Substitutions in an antibody Fv against a TRAF-family MATH domain

The target is the MATH domain of TNF receptor-associated factor family protein DDB_G0290971 from Dictyostelium discoideum.

Target sequence: KNSIIFATFSTHKLKRVNEGISTVPLDVGNNKFKLTLYPNGYDESNKGNISAYLYRVSINEPAVKVSFTFVFNNQDSRKNRTYRIQEYTFNGGATSGWGYPKTLKTVDVDSANGWLTDEDKLVIGLRI

Starting Fv, with heavy (HC) and light (LC) chains each numbered sequentially: VH: EVQLQQSGAELVRPGALVKLSCKASGFTSTNYTIHWVKQRPEQGLELIGWIKPADLLTIYDPKFQDKASITADTSSNTAYLQLSSLTSEDTAVYYCARLEDGSLDYWGQGTTLTVSS VL: DIKMTQSPSSMSASLGESVTITCKASRDIEDDLSWYQQKPWKSPKTLIYYADKLADGVPSRFSGSGSGQDYSLTISSLESDDTATYYCLQSRDVLPTFGSGTKLELK

This is the structural model for those sequences.
């Protein structure tokens, strides 16, 4: 199944380490996922990096295998950054996720580097 | 002061299920992750997966997804590793460790699991 | 998934010598590499984090170096207490992965 879903995140203020911004649940066929972005890192080991994780919403459904890609959109599309996950199985028994603890550097995410829209938002595409 | 205390050794039969525990104490932050590491006799270290107790996000190495279940109880600061359908390949020492500042800086003492018929 | 290739798998060296253990990552891990020492029946102990930062309480004869995909642990002026197995770990990816280990024995 090949779906493209865009999410936008306000970055008006830098989040502290371990503070995340989530999408509303995203429908991919019969499954629901959330994309959560941690603008200053998921934990202290990842401080100064944007962490991105795809969470499965339900814990009482059968396991599902997916391939997905995060696309961090730059105003110059040749500078887009992609983070690909191949054939990962989301467990049905507990909250499970997969992603990248370090993507863009937090200090690099600004309008001058092309990462923010005119509305000061970071746009991430999810191919799943 | 920072301490990860693991449950005691287990001797179990093939096909059984076991649940190992790892109690954290002395931590000043809730943004840590607990990693479970397997080491078979005279073999190297293998990461099974990890959990962040504060939000219960759980990550598994794909080769352990059908074998292991990682959970946590935030009220007791305890993480758990459950192993199912045990075979002789599961005989190992299992460590829990905290990832902080780019390394596994605190390790539990390890729990020896022996699967014997 | 990032694969770590650690070498050598084992080595012998004499007291006072220097040895170097290497790890190569399958892609750039931007210094997210740590080194561990494990003695028999003991938990691993952190030696080096972020490629070249010495952990608290670790003697300065241990040093880490490298960047990109190629990293090394050097142990200078070997002491008998250095008999152990050494592992690298990448923590760049969502799933950290260990190198296969290097068993160091003193002659």
């Amino acid at each position: 199944k090949n779906s493209i879903i865009f999410a936008t995140f306000s970055t008006h203020k830098l989040k502290r380490v371990n503070e995340g911004i989530s999408t509303v649940p995203l429908d991919v066929g019969n499954n629901k996922f959330k994309l959560t972005l941690y603008p200053n890192g998921y934990d202290e080991s990842n401080k100064g990096n944007i962490s991105a994780y795809l969470y499965r919403v339900s814990i009482n459904e059968p396991a599902v295998k997916v391939s997905f890609t995060f696309v961090f959109n730059n105003q110059d599309s040749r500078k887009n950054r992609t983070y690909r996950i191949q054939e990962y199985t989301f467990n049905g028994g507990a909250t499970s996720g997969w992603g990248y603890p370090k993507t863009l550097k937090t200090v690099d995410v600004d309008s001058a580097n092309g990462w923010l829209t005119d509305e000061d938002k970071l746009v991430i595409g999810l191919r799943i | 002061e920072v301490q990860l205390q693991q449950s005691g050794a287990e001797l179990v039969r093939p096909g059984a299920l076991v649940k190992l525990s790892c109690k954290a104490s002395g931590f000043t932050s809730t943004n840590y992750t607990i990693h479970w590491v397997k080491q078979r006799p005279e073999q190297g270290l293998e990461l099974i997966g990890w959990i962040k107790p504060a939000d219960l996000l759980t990550i598994y190495d794909p080769k352990f997804q059908d074998k292991a279940s990682i959970t946590a109880d935030t009220s007791s600061n305890t993480a758990y590793l459950q192993l199912s359908s045990l075979t002789s390949e599961d005989t190992a020492v299992y460590y829990c460790a905290r990832l902080e500042d780019g390394s596994l800086d605190y390790w539990g003492q390890g729990t020896t699991l022996t699967v014997s018929s | 998934d990032i694969k770590m290739t650690q070498s050598p798998s084992s080595m012998s060296a004499s007291l006072g010598e220097s040895v170097t253990i290497t790890c190569k990552a399958s892609r750039d891990i931007e210094d997210d590499l740590s080194w561990y020492q494990q003695k028999p029946w003991k938990s691993p102990k952190t030696l080096i984090y972020y490629a070249d930062k010495l952990a608290d309480g670790v003697p300065s004869r241990f040093s880490g170096s490298g960047s990109g995909q190629d990293y090394s642990l050097t142990i200078s002026s070997l002491e008998s207490d250095d008999t152990a197995t050494y592992y690298c770990l990448q923590s760049r990816d969502v799933l950290p992965t260990f190198g296969s280990g290097t068993k160091l024995e003193l002659k």

All structures, and the effect of every sequence change, are inferred by computation rather than measured.

Mutant 1. What does LC p.Val94Pro, in CDR-L3, do to the starting design?

Result: The substitution is predicted to be deleterious. LC Val94 rests against target strand residues Tyr53, Trp98 and Gly99, whereas the mutant cannot be placed reliably. Proline restricts the backbone, which this version of the loop may tolerate poorly. The starting Fv remains the working design.

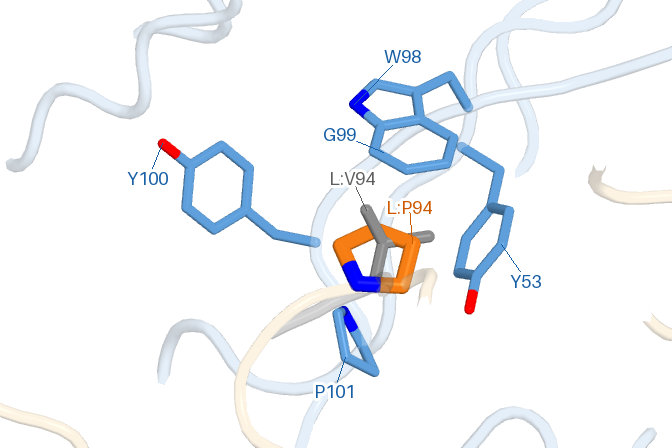
LC p.Val94Pro beside target Tyr53 and Trp98 to Pro101, with the old side chain gray, the new one orange and target residues blue. In every panel, a dashed line is a polar contact in that particular model; some don't hold up in repeat predictions, and the text doesn't count them.

Mutant 2. How does HC p.Tyr32Phe + LC p.Asp93Met compare?

Result: The pair is predicted to be beneficial and is carried forward. In CDR-L3, Asp93 only grazes target Tyr100 and Pro101, while Met93 packs against Tyr100, plausibly because a nonpolar chain suits an aromatic ring better than a carboxylate does. HC position 32, in CDR-H1, makes no lasting contact with either residue, though neighboring HC Asn31 gains contacts with target Val17 and Glu44. Neither substitution can be credited alone.

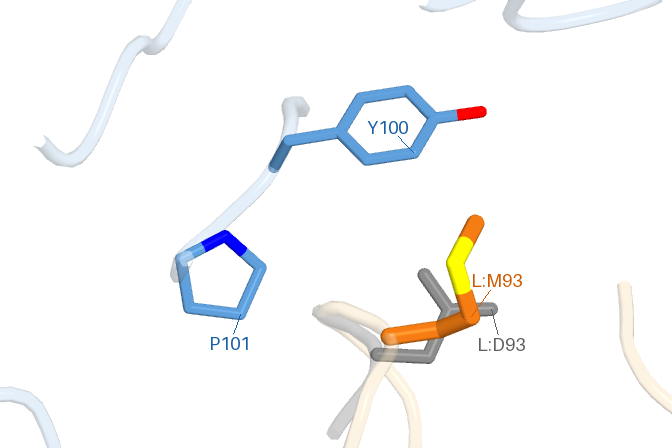
LC p.Asp93Met with target Tyr100 and Pro101.

Mutant 3. What follows from HC p.Asn31Leu + p.Lys52His + p.Asp101Glu?

Result: A strongly deleterious effect is predicted, and the working design stands. HC Asn31 (CDR-H1) and Lys52 (CDR-H2) both hydrogen-bond to target Asn18, and Lys52 also bonds to the backbone of target Tyr42. HC Asp101 (CDR-H3) only brushes the target. The mutant has no dependable pose; disturbing both partners of Asn18 at once is a possible cause.

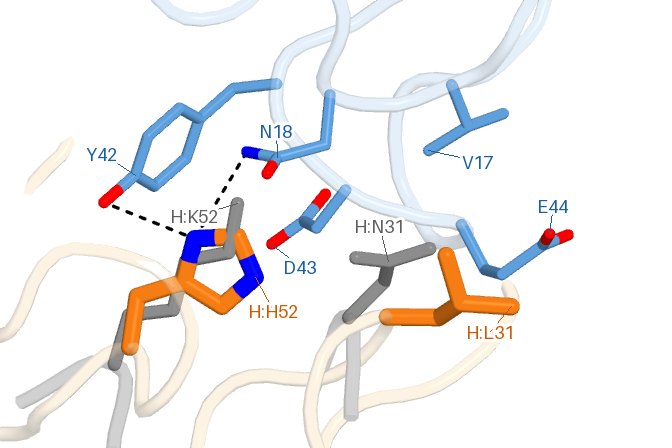
HC p.Asn31Leu + p.Lys52His with target Val17, Asn18, Tyr42, Asp43 and Glu44.

Mutant 4. What about HC p.Asn31Lys + p.Asp101Glu + LC p.Arg92Ile?

Result: This set is predicted to be strongly deleterious and is dropped. It replaces HC Asn31, which bonds to target Asn18, lengthens the marginal HC Asp101, and puts a short branched chain where LC Arg92 (CDR-L3) lies against target Lys102. No reliable complex emerges, so contacts cannot identify the cause.

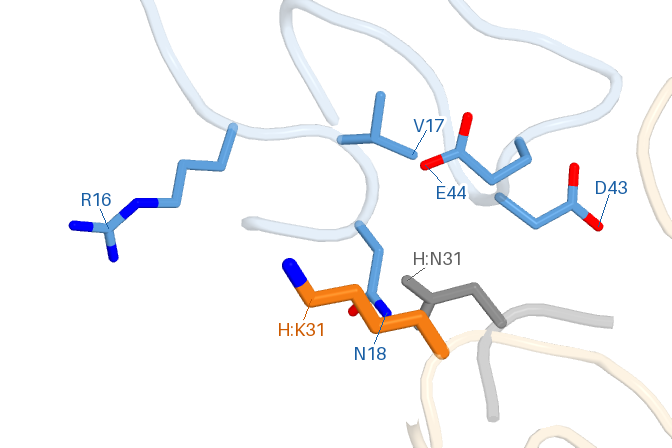
HC p.Asn31Lys with target Arg16, Val17, Asn18, Asp43 and Glu44.

Mutant 5. How does HC p.Leu57Phe + p.Asp101Glu + LC p.Val94Pro fare?

Result: The combination is predicted to be strongly beneficial and becomes the working design. In CDR-H2, Phe57 keeps leucine's contacts with target Tyr55, Ser96 and Gly97, and trades Tyr42 and Tyr53 for Thr95. A flat ring may lie well over these small residues. LC Pro94 extends valine's contacts with target Tyr53 and Trp98 to Gly99 and Pro101, while HC Glu101 remains marginal.

Elsewhere, HC framework Gln65 gains a hydrogen bond to target Asn91 and LC Arg27 one to target Tyr100, while HC Asp55 loses its bond to target Tyr42. Credit cannot be divided, but proline was unfavorable alone in mutant 1, so its effect appears to depend on context.

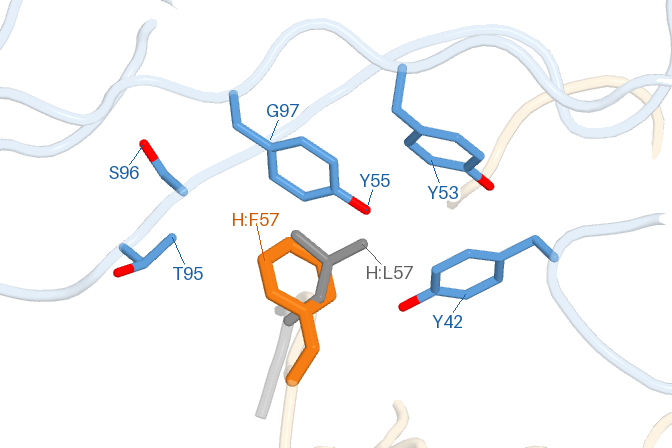
HC p.Leu57Phe with target Tyr42, Tyr53, Tyr55, Thr95, Ser96 and Gly97.

Mutant 6. What is the effect of HC p.Asn31Leu alone?

Result: It is predicted to be beneficial and is kept. Leucine gives up asparagine's hydrogen bonds to target Val17 and Asn18, but still packs against Asn18 and retains the backbone bond to target Glu44. HC Phe32 now meets Glu44, and the backbone of HC Glu101 and Gly102 bonds to target Ser45. Better seating against this target loop may outweigh the lost bonds.

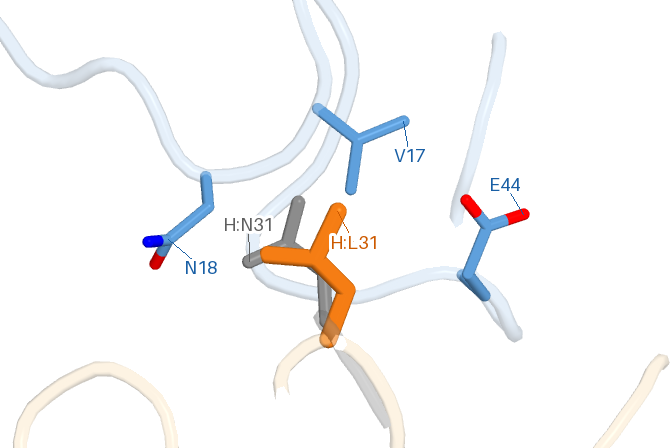
HC p.Asn31Leu with target Val17, Asn18 and Glu44.

Mutant 7. What happens with HC p.Phe57Val?

Result: The prediction is deleterious, so phenylalanine stays. Valine keeps none of the ring's steady contacts with target Tyr55, Thr95, Ser96 and Gly97, and the bond from HC Gln65 to target Asn91 also goes. Valine is probably too short to reach this surface.

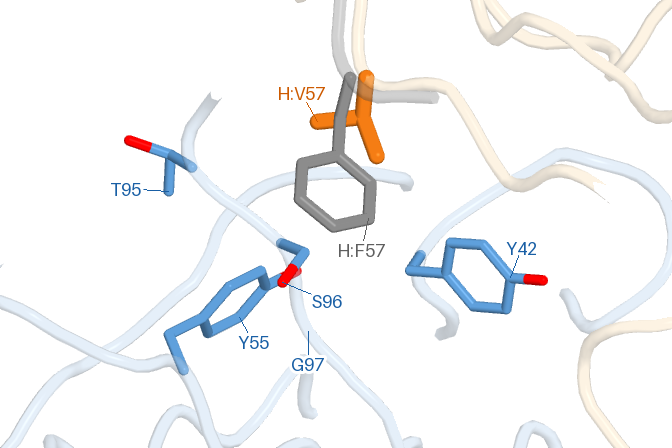
HC p.Phe57Val with target Tyr42, Tyr55, Thr95, Ser96 and Gly97.

Mutant 8. How does HC p.Leu31Met + p.Phe57Trp + p.Leu99Val compare?

Result: These substitutions are predicted to be strongly deleterious and are discarded. HC Trp57 reaches target Tyr42 and Tyr53 but leaves Thr95 and Ser96. HC Met31 adds contact with target Val17, and HC Val99 (CDR-H3) touches target Ser45 as leucine did. However, the CDR-H3 backbone bonds to Ser45 disappear. Either the bulkier ring or the shorter residue 99 might unseat that loop.

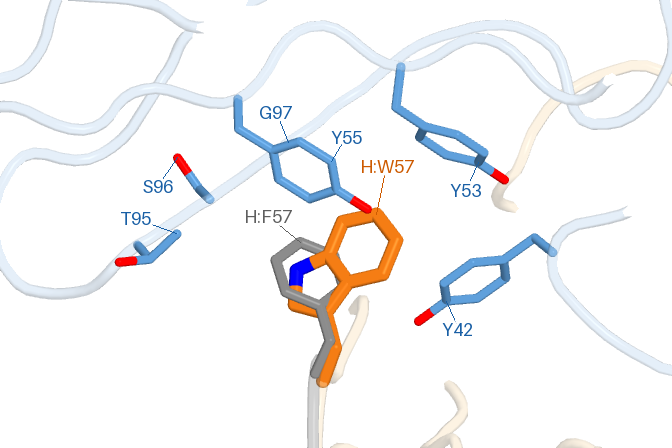
HC p.Phe57Trp with target Tyr42, Tyr53, Tyr55, Thr95, Ser96 and Gly97.

Mutant 9. What does HC p.Glu100Gln + LC p.Arg27Gln do?

Result: The pair is predicted to be neutral, leaving the working design unchanged. In CDR-H3, Glu100 skims target Glu44 and Ser45, whereas uncharged Gln100 bonds to the Ser45 backbone. In CDR-L1, Gln27 loses arginine's hydrogen bonds to target Tyr100 and the Arg84 backbone. The gain and loss may cancel, or both may matter little.

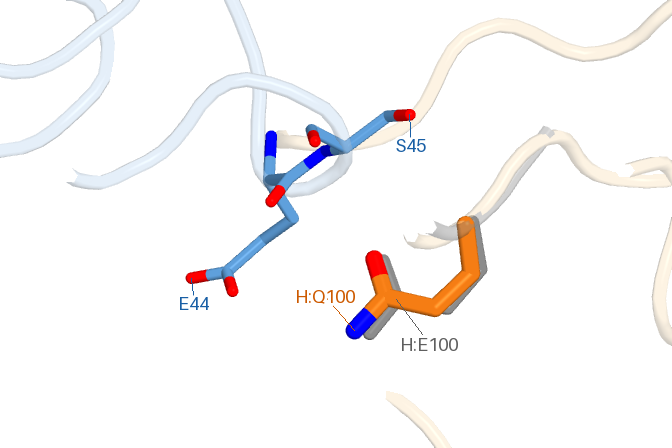
HC p.Glu100Gln with target Glu44 and Ser45.

Mutant 10. What comes of HC p.Phe57Pro + LC p.Arg27Asn + p.Tyr50Lys?

Result: The mutant is predicted to be strongly deleterious and is set aside. HC Pro57 still touches target Tyr55, Thr95 and Ser96 but misses Gly97, and LC Asn27 makes none of arginine's bonds. In CDR-L2, Lys50 loses tyrosine's packing against target Lys102, possibly through charge repulsion. A new salt bridge from LC Glu30 to target Arg81 evidently does not compensate.

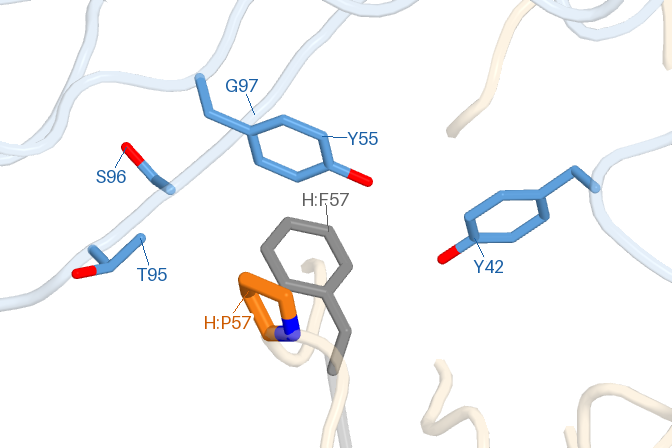
HC p.Phe57Pro with target Tyr42, Tyr55, Thr95, Ser96 and Gly97.

Mutant 11. How does HC p.Asp55Tyr + LC p.Met93Phe + p.Pro94Ile fare?

Result: Together they are predicted to be strongly deleterious and are not kept. HC Asp55 (CDR-H2) lies just within reach of target Asn18 and Tyr42, while LC Met93 and Pro94 cover target Tyr53 and the stretch from Trp98 to Pro101. Every replacement is bulkier, so crowding is plausible, but the mutant's position is too uncertain to tell.

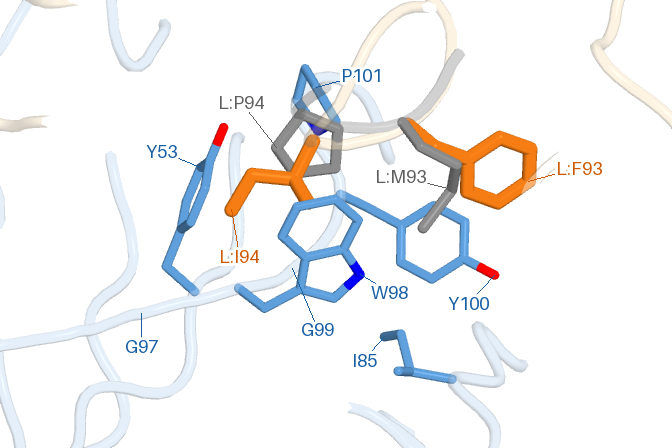
LC p.Pro94Ile + p.Met93Phe laid onto the working design's pose, with target Tyr53, Ile85 and Gly97 to Pro101.

Mutant 12. What is the effect of the reversion HC p.Glu101Asp?

Result: It is predicted to be neutral, and glutamate stays. Both residues bond to target Ser45 through their own backbone, which probably explains why side-chain length matters little. This substitution is thus unlikely to account for the outcomes of mutants 3 to 5.

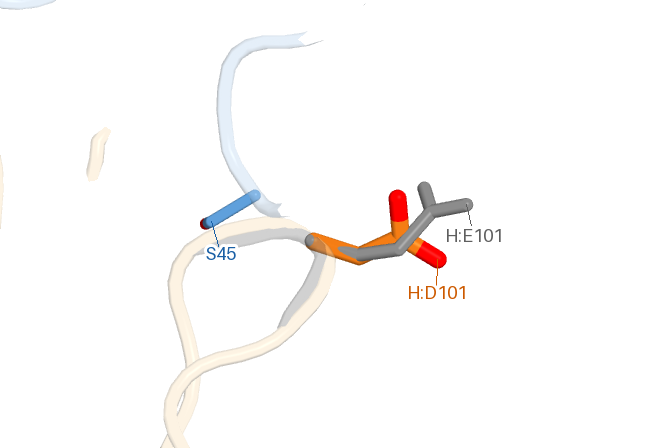
HC p.Glu101Asp with target Ser45.

Mutant 13. What follows from HC p.Trp50Val + p.Phe57Tyr + LC p.Tyr50Glu?

Result: The predicted effect is strongly deleterious, so the working design stands. The Fv shifts on the target. HC Val50 (CDR-H2) still touches target Tyr42, though valine offers far less surface than tryptophan. HC Tyr57 keeps target Tyr55 and Thr95 but loses Ser96 and Gly97, and HC Leu31 loses its bond to target Glu44. LC Glu50 has no steady contact with target Lys102 despite the opposite charge, suggesting that tyrosine's packing is more useful here than either charge tried.

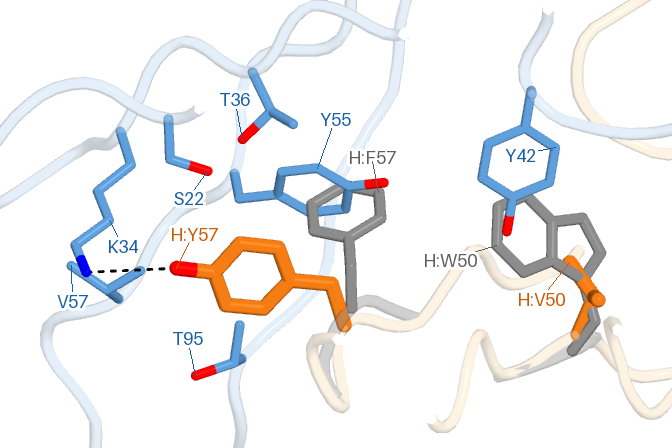
HC p.Phe57Tyr + p.Trp50Val with the old binder laid onto the new pose, near target residues including Tyr42, Tyr55 and Thr95.

Mutant 14. What does HC p.Phe32Tyr + p.Lys52His do?

Result: The pair is predicted to be deleterious and is dropped. Either ring at HC position 32 packs against target Glu44. HC His52 keeps the bond to the target Tyr42 backbone and adds contact with Asp43, but lacks lysine's hydrogen bond to Asn18. HC Leu31 also leaves Asn18. Histidine's shorter reach is a plausible cause, consistent with mutant 3, although it is never tested alone.

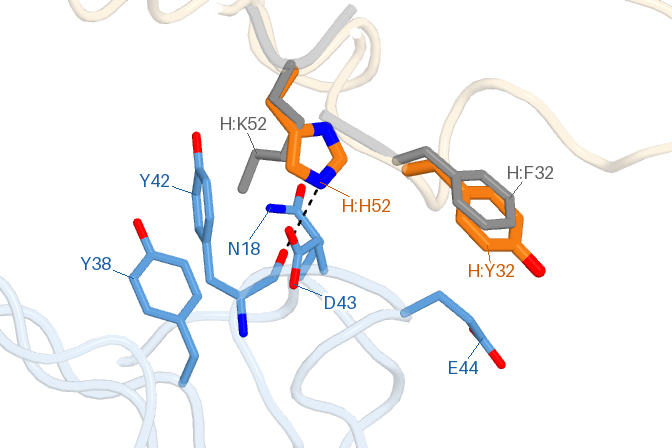
HC p.Lys52His + p.Phe32Tyr with target Asn18, Tyr38, Tyr42, Asp43 and Glu44.

The best design overall is mutant 6, carrying HC p.Asn31Leu + p.Tyr32Phe + p.Leu57Phe + p.Asp101Glu + LC p.Asp93Met + p.Val94Pro. Its interface is confidently modelled and predicted to be far better than that of the start.

Final sequence: VH: EVQLQQSGAELVRPGALVKLSCKASGFTSTLFTIHWVKQRPEQGLELIGWIKPADLFTIYDPKFQDKASITADTSSNTAYLQLSSLTSEDTAVYYCARLEEGSLDYWGQGTTLTVSS VL: DIKMTQSPSSMSASLGESVTITCKASRDIEDDLSWYQQKPWKSPKTLIYYADKLADGVPSRFSGSGSGQDYSLTISSLESDDTATYYCLQSRMPLPTFGSGTKLELK

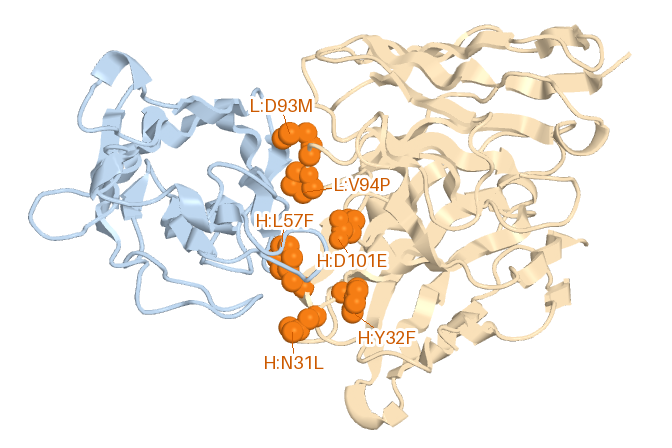
The whole final complex, with the target pale blue, the binder pale orange and side chains that differ from the start as orange spheres.

On the target's strands, the predictions favor nonpolar packing: phenylalanine at HC 57 over target Tyr55 and Thr95 to Gly97, and LC Met93 and Pro94 against target Tyr53 and Trp98 to Pro101. The proline is favored only in company with other substitutions.

At the target's Asn18 and Tyr42 to Ser45 loops, they favor leucine at HC 31, the long hydrogen-bond donor Lys52, and CDR-H3 backbone bonds to Ser45, with either acidic residue at HC 101. The best design also keeps HC Trp50 against target Tyr42, and surrounds target Lys102 with LC Tyr50, Arg92 and a salt bridge from LC Asp32.

The predictions disfavor valine at HC 57. With less certainty, because these changes come only in combinations, they also disfavor tryptophan, tyrosine or proline there, histidine at HC 52, a small residue at HC 50, a charge at LC 50, and extra bulk at LC 93 and 94.